# A nanobody against ribosomal protein bS6

The target was small ribosomal subunit protein bS6 from Spirochaetia.

Target sequence: MKNYELITILKESESVEETVNTVQEIIKRYNGQVSNQETWGRKNLNYARQDINTGSFHLFQCKMPAESVKEVARELKIQGGLLQFMIKAVA

Starting nanobody, numbered sequentially rather than by an antibody scheme: QVQLVESGGGLVQAGGSLRLSCAASGFTFSDYAMAWFRRAPGKEREFVAAITWRRGTTFYTDSVKGRFTISRDHAKNTVSLQMNSLRPEDTAVYYCAALEPRPYDSSKDPDIYWGQGTRVTVSA

Predicted starting complex, target first:
Amino acid sequence: MKNYELITILKESESVEETVNTVQEIIKRYNGQVSNQETWGRKNLNYARQDINTGSFHLFQCKMPAESVKEVARELKIQGGLLQFMIKAVA
Amino acid sequence: QVQLVESGGGLVQAGGSLRLSCAASGFTFSDYAMAWFRRAPGKEREFVAAITWRRGTTFYTDSVKGRFTISRDHAKNTVSLQMNSLRPEDTAVYYCAALEPRPYDSSKDPDIYWGQGTRVTVSA
Repeated sequence: MKNYELITILKESESVEETVNTVQEIIKRYNGQVSNQETWGRKNLNYARQDINTGSFHLFQCKMPAESVKEVARELKIQGGLLQFMIKAVA
Repeated sequence: QVQLVESGGGLVQAGGSLRLSCAASGFTFSDYAMAWFRRAPGKEREFVAAITWRRGTTFYTDSVKGRFTISRDHAKNTVSLQMNSLRPEDTAVYYCAALEPRPYDSSKDPDIYWGQGTRVTVSA
């Protein structure tokens, strides 16, 4: 079990809650545990200047077996609610 | 008042390098994640790089990984983007962003602040 930070950029045009739940389910499916979640920068301060592709950022702090990372990444790539995701091992 | 002021943009030949800087004021810099986005002509704004507020973990979009480096200096309240091996497709207006982190179930939406942008042009 190693510590990871997973950052996801979610499409604002889809259900953010459903997408976040799906990400958690994928992590759990491959023997991972989510210990903390954060949302970054969602408030609509400059509405006329926002792009659909800026999305909203969700950080997942989690533990999982290192061998699970490739499988989690494979499943995340096919999620329609994600613009992008990135996984990094952390101390 | 919150201010993000980008600098360091300009014209550069393909293969060249530029260093963008973003001076931040009007908020507690160490409490925010920092990011760079870019908007190419005729395209939507896209994510480039981010650095987390607690651990300083860095994230990059695939097209810039290995070529760009994001860093932050808490003493100077600045975030930088070192851009190496530049390509014509990196041509864009680059925006600095400050991203407030909040717990996922917070009832208050986290803030995001944008800079004015700095133009980067990479000629073939």

All structures and binding effects described here were computed, and confirming them would take experiments.

## The target's sheet face and W40

The first mutant combined F59L and Y104D in the starting nanobody. F59, in CDR2, had rested against target I7, M86 and K88. Y104, in CDR3, had touched target V20, Q37 and H58, with a backbone hydrogen bond to Q37. Computed binding went down sharply, and no reliable complex emerged. Losing either ring could have removed useful packing. The starting design remained the template, the best design so far and the basis for the next mutant.

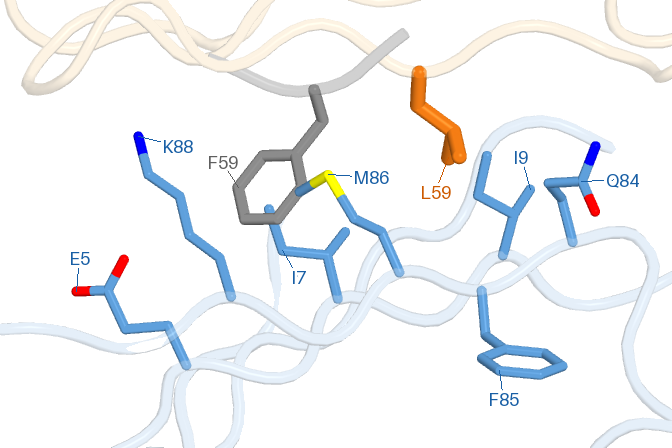
F59L is shown near target I7, M86 and K88, with the old side chain gray, the new one orange and target residues blue. The close-ups each come from a single predicted structure, whose polar contacts are dashed; a bond that most other predictions lack is treated as absent in the text.

F59K alone put a lysine where the ring had met target I7, M86 and K88. This replacement was predicted to be severely damaging, and the nanobody could not be placed with confidence. A flexible, charged side chain probably suited this largely nonpolar patch poorly, especially beside a target lysine.

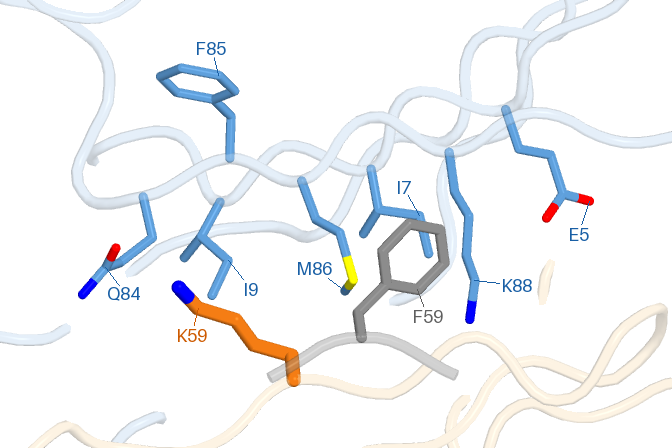
F59K is shown among target I7, I9, M86 and K88.

Two prolines came next, A33P in CDR1 and I112P in CDR3. A33 had lain against target W40, and I112 against target G41. Computed binding went down, leaving no dependable structure to inspect. Proline restricts the backbone and lacks an amide hydrogen, so either replacement might have distorted its loop.

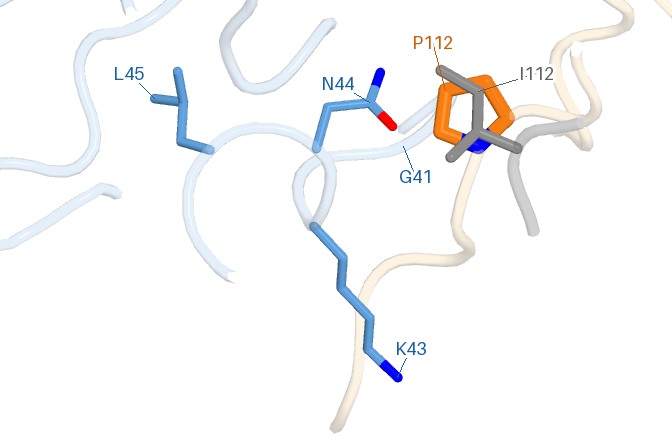
I112P is shown beside target G41, K43, N44 and L45.

## Target E38, the nearby loop and the sheet

W53R and D111L changed two polar contacts. W53, in CDR2, had formed a hydrogen bond with target E38, while D111, in CDR3, had formed a salt bridge with target K43. Computed binding went up, and this mutant became the template.

R53 made a salt bridge with target E38, and L111 settled against target K43 and L45. Binder I112 gained a backbone hydrogen bond with target K43, and binder W114 gained a hydrogen bond to target N46 that also involved backbone. The new charge pair may have helped, as may a closer fit to the target loop, where lysine's hydrocarbon stem offered leucine a nonpolar surface. Neither replacement was tested alone.

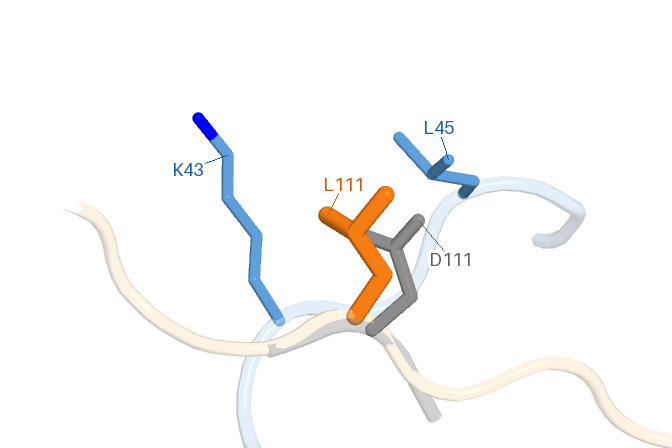
D111L is shown with target K43 and L45.

R53Y was then paired with L99G. R53 had held the salt bridge to target E38, and L99, in CDR3, had covered target W40 and G41. The pair was predicted to be damaging. Y53 still touched target E38 and formed a hydrogen bond with it, but G99 hardly reached W40, and binder E100 lost its backbone bond to target G41. The missing charge pair and leucine packing plausibly outweighed the contacts gained elsewhere.

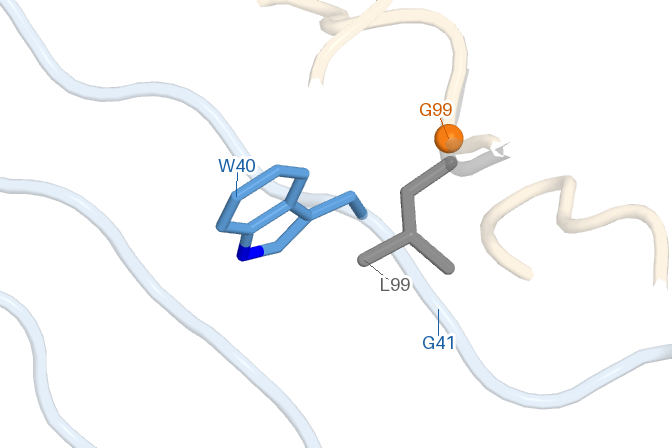
L99G is shown next to target W40 and G41.

Another mutant carried F59N and P110M. F59 had occupied the patch at target I7, M86 and K88. P110, in CDR3, had fitted against target T39, W40 and G41, with backbone hydrogen bonds to R42 and K43. Computed binding went far down, and the modelled arrangement was too uncertain to read. A small polar residue on the sheet, a looser CDR3 without its proline, or both could have been responsible.

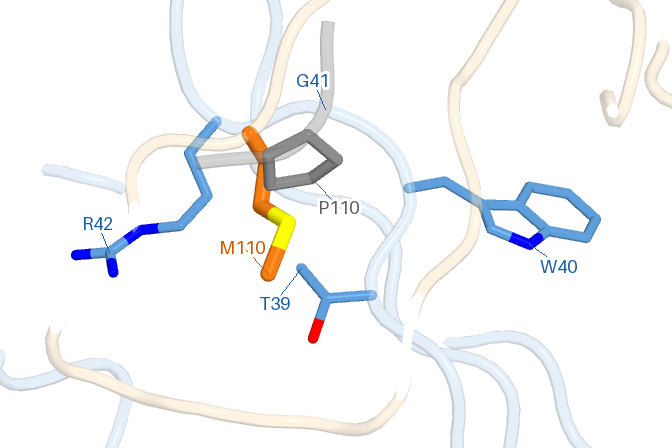
P110M is shown alongside target T39, W40, G41 and R42.

P101L enlarged a CDR3 residue that had only grazed target E38, T39 and W40. On its own, it was predicted to be highly damaging. Yet L101 made fuller contact with target E38 and W40, and binder D109 gained contact with target K43, so the contacts did not explain the result. Proline may have mattered mainly for the shape it gave the loop.

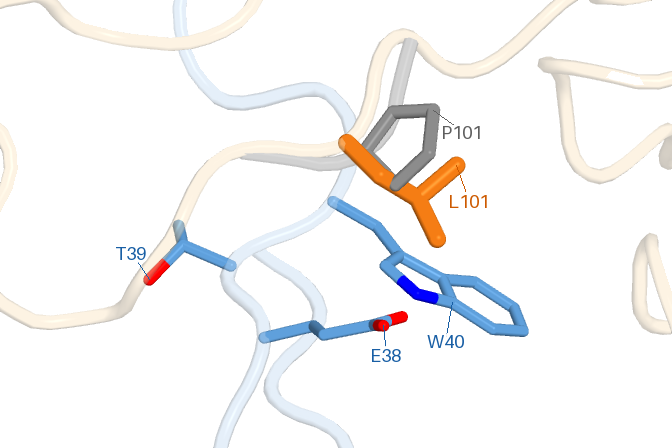
P101L is shown with target E38, T39 and W40.

The same P101L replacement was also combined with F59Y. This added a hydroxyl to the ring lying on target I7, M86 and K88, while removing the proline at the edge of target E38 to W40. Computed binding went down steeply, with no trustworthy placement of the nanobody. Because P101L had been so costly alone, this mutant said little about tyrosine at position 59.

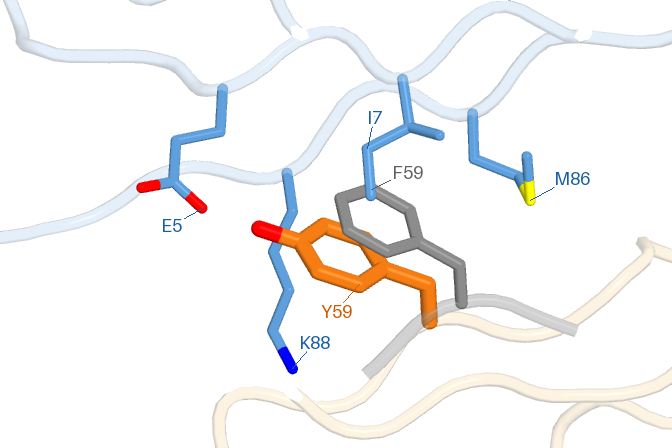
F59Y is shown near target E5, I7, M86 and K88.

## CDR2 and the two flanks of CDR3

T58P and Y104L altered separate parts of the interface. T58, in CDR2, had formed backbone and side-chain hydrogen bonds with target K88. Y104 had contacted target V20, Q37 and H58 and bonded to the backbone of Q37. Together they were predicted to be advantageous, and both were carried into the template.

P58 only brushed target K88, while L104 stayed against target V20 and Q37 without the backbone bond. Binder P101 and D109 gained contact with target E38 and K43 respectively, and binder L99 drew away from target G41. Proline may have steadied CDR2, or leucine may have fitted better beside the target helix. Either way, losing hydrogen bonds did not prevent a predicted gain.

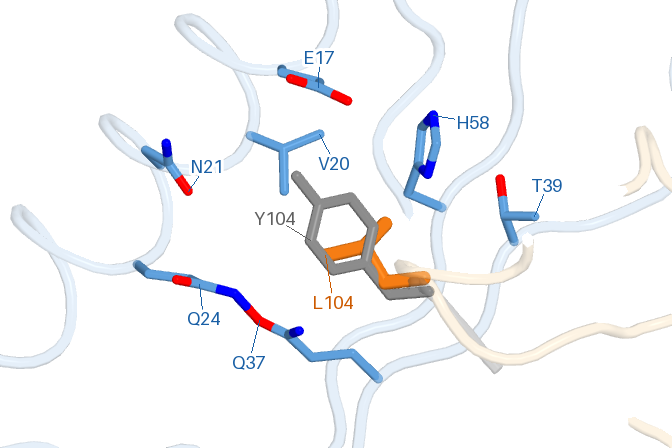
Y104L is shown among target E17, V20, Q37 and H58.

The next replacements were T57A and D109Y. T57, in CDR2, had formed a hydrogen bond with target E5 and touched K88 and V90, while D109 had leaned on target K43. Computed binding went down by a wide margin. A57 scarcely reached target E5, although Y109 stayed against K43. Binder R55, P101 and L111 also lost contacts. Removing threonine's hydroxyl was a plausible cause, but the bulky tyrosine could have contributed.

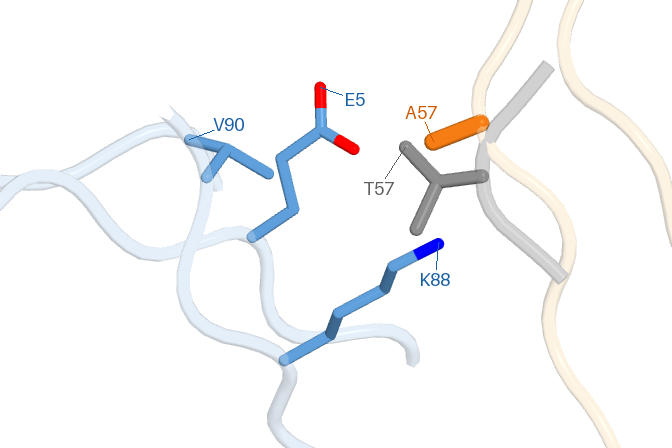
T57A is shown beside target E5, K88 and V90.

F59I exchanged the ring that touched target E5, I7, M86 and K88 for a branched aliphatic side chain. This single replacement was predicted to be strongly damaging. I59 contacted a shifted patch made of target I7, I9, Q84, F85 and M86. Meanwhile binder R55 lost its salt bridge to target E5, binder F47 left target M86, and binder T57 left target V90. Hydrophobicity alone was apparently insufficient, and the flat ring probably helped keep its neighbours aligned on the sheet.

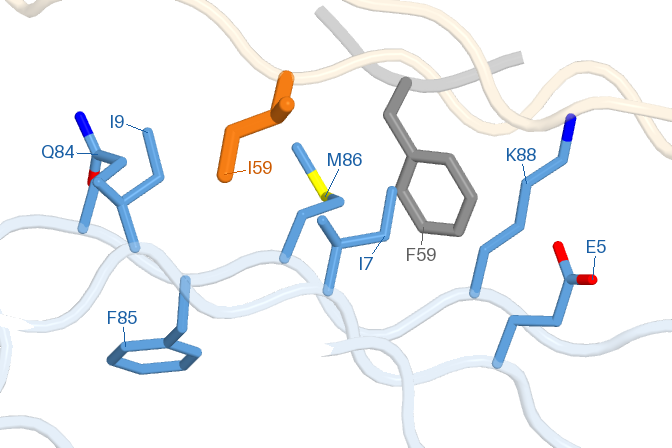
F59I is shown with target I7, I9, Q84, F85 and M86.

R55E reversed a charge in CDR2, and L111F enlarged a side chain in CDR3. R55 had formed a salt bridge with target E5 and touched V90, while L111 had rested on target K43 and L45. For this mutant, computed binding went down. E55 found no lasting partner, and F111 kept contact with target K43 but not L45. Repulsion from target E5 was a likely factor, though a poorer fit of the ring could not be excluded.

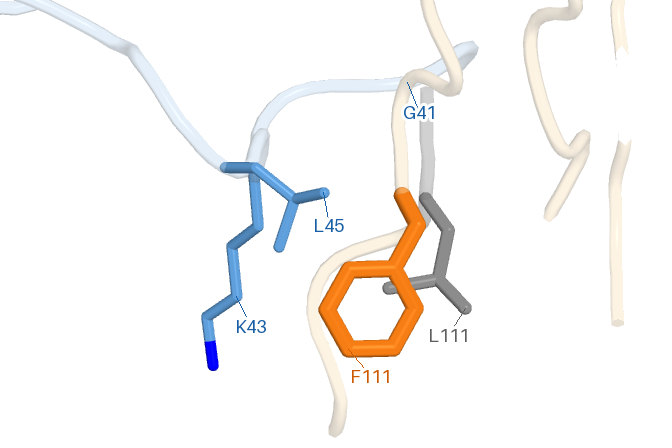
L111F is shown near target G41, K43 and L45.

P110E and I112T both faced the target loop. P110 had lain along target T39 to G41, with backbone bonds to R42 and K43. I112 had touched target G41, R42 and N44, with its own backbone bond to K43. The combination was predicted to be damaging. E110 remained against the target, but T112 made only faint contact with G41. The backbone bonds at both positions disappeared, as did the one from binder E100 to target G41. The original side chains had probably held CDR3 where the two backbones could pair.

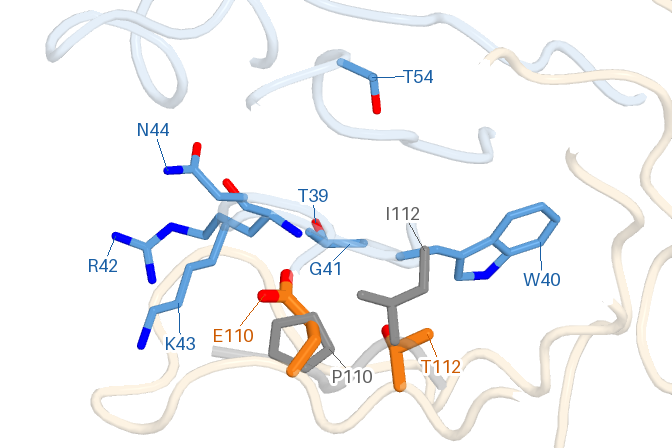
P110E and I112T are shown with target residues T39 through N44 and T54.

## The target's Q37–W40 strand and the adjoining sheet

P103H replaced a CDR3 proline that had made only glancing contact with target T39. Computed binding went up, and H103 joined the template. The histidine itself merely skimmed target Q37, while binder L104 gained contact with target E17 and binder T57 lost contact with target V90. Direct contacts offered little explanation, but releasing the proline may have let the loop settle toward the target helix.

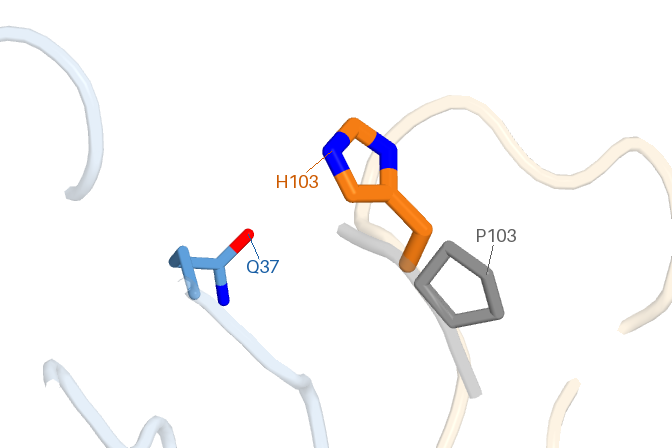
P103H is shown next to target Q37.

Within CDR2, A50V was combined with F59R. A50 had sat against target W40, and F59 against target E5, I7, M86 and K88. These replacements were predicted to be very damaging. V50 touched target F57 instead of W40. R59 formed a salt bridge with target E5 but lay close to the positive K88 and made no contact with I7, and binder R55 lost its own bridge to E5. The arginine seemed to have traded one salt bridge for another while adding repulsion, though valine's share of the loss was unknown.

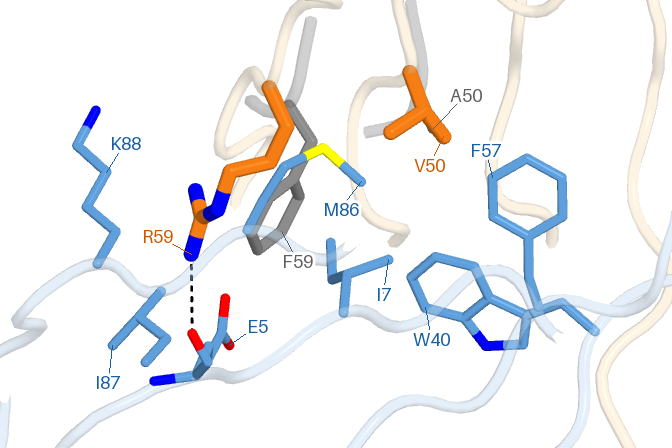
F59R and A50V are shown among target E5, W40, F57, M86 and K88.

R102S and L104I followed in CDR3. R102 had paired through its backbone with target T39, and L104 had touched target E17 and V20. Computed binding went down, even though both new residues kept those contacts. Elsewhere, binder A50 and P101 lost contact with target W40 and E38 respectively, while gains included a salt bridge from binder D109 to target R42. These mixed changes gave no clear cause.

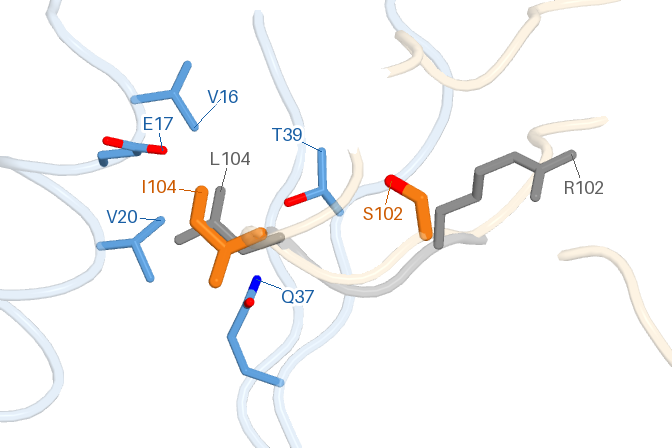
L104I and R102S are shown with target E17, V20, Q37 and T39.

P101T and R102Q changed adjacent residues, the first resting on target E38 and the second bonded to the backbone of target T39. This mutant was predicted to be damaging. T101 contacted target E38 and W40, and Q102 kept the backbone bond, but binder W114 lost contact with target I52. As with P101L, losing the proline may have altered the loop. Losing the arginine was another possibility, since both mutants without R102 had fared worse.

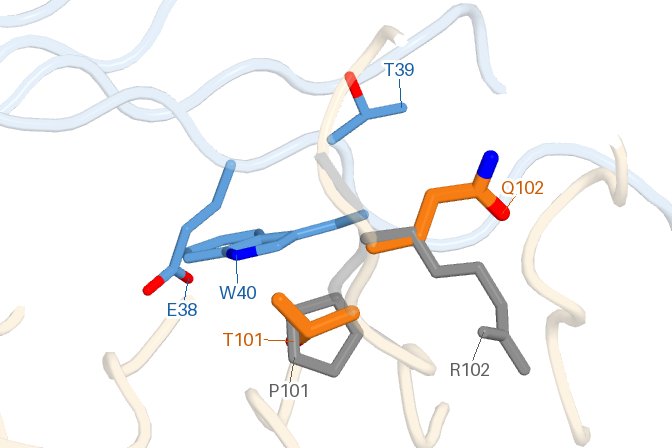
P101T and R102Q are shown along target E38, T39 and W40.

A33H was made together with P58T, which restored the original threonine. A33 had touched target W40, and in this template P58 had a backbone hydrogen bond to target K88. Computed binding went down markedly. H33 formed hydrogen bonds with target E38 and W40, and T58 added one to target K88. However, binder T52, L104 and W114 lost contact with target L59, E17 and I52 respectively. The larger histidine may have shifted the whole nanobody, although the reversion could also have mattered.

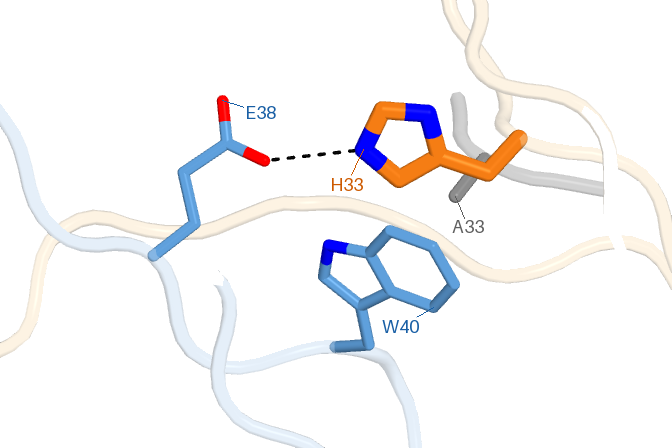
A33H is shown beside target E38 and W40.

T57I and E100D exchanged a hydroxyl for hydrocarbon and shortened an acidic side chain. T57 had formed a hydrogen bond with target E5 and touched K88, while E100 had bonded to the backbone of target G41. The pair was predicted to be severely damaging, and no reliable complex was obtained. Like alanine, isoleucine could not supply threonine's side-chain hydrogen bond, which suggested a shared cause, but position 57 was never changed alone.

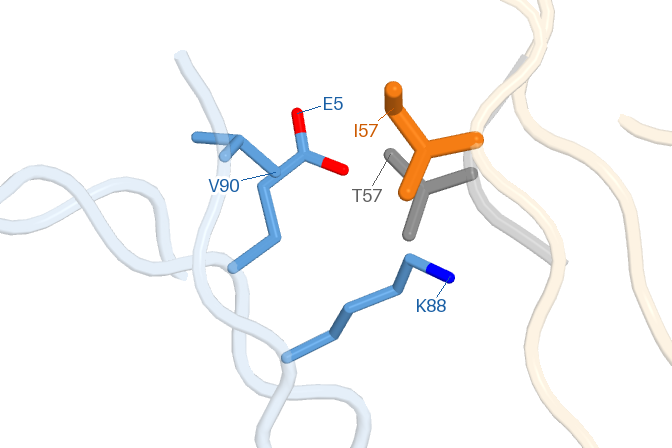
T57I is shown near target E5, K88 and V90.

## The whole interface

The best design carried W53R, T58P, P103H, Y104L and D111L. Its computed binding was far above that of the starting nanobody, and its interface was predicted with moderate confidence.

Final sequence: QVQLVESGGGLVQAGGSLRLSCAASGFTFSDYAMAWFRRAPGKEREFVAAITRRRGTPFYTDSVKGRFTISRDHAKNTVSLQMNSLRPEDTAVYYCAALEPRHLDSSKDPLIYWGQGTRVTVSA

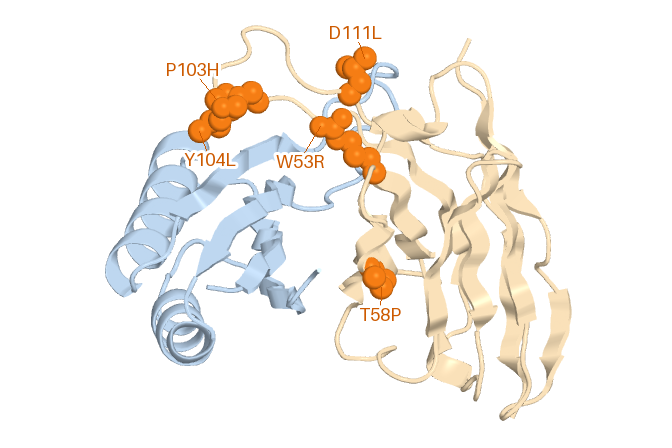
The final complex is shown with the target pale blue, the binder pale orange and the side chains that differ from the start as orange spheres.

On the target's sheet, the predictions favored phenylalanine at binder position 59, against target I7, M86 and K88, with framework F37 and F47 covering nearby surface. They also favored arginines at binder positions 53 and 55, opposite target E38 and E5, and a threonine at 57 to bond with E5. Around target W40, the preferred designs kept small alanines at 33 and 50 and a leucine at 99.

In CDR3, the predictions favored backbone pairing with target T39 and G41 to K43, made by binder E100, R102, P110 and I112. They preferred proline at 101 but histidine at 103, with leucines at 104 and 111 facing the target's helix and loop. Only positions 59, 101 and 103 were changed singly, so the other preferences were less certain.

The predictions argued against replacing the F59 ring with a charged or aliphatic side chain, putting an acid opposite target E5, crowding target W40, or giving up binder P101 and P110. They tended to favor a preserved fit across both sheet and loop over an extra local hydrogen bond or salt bridge that cost contacts elsewhere.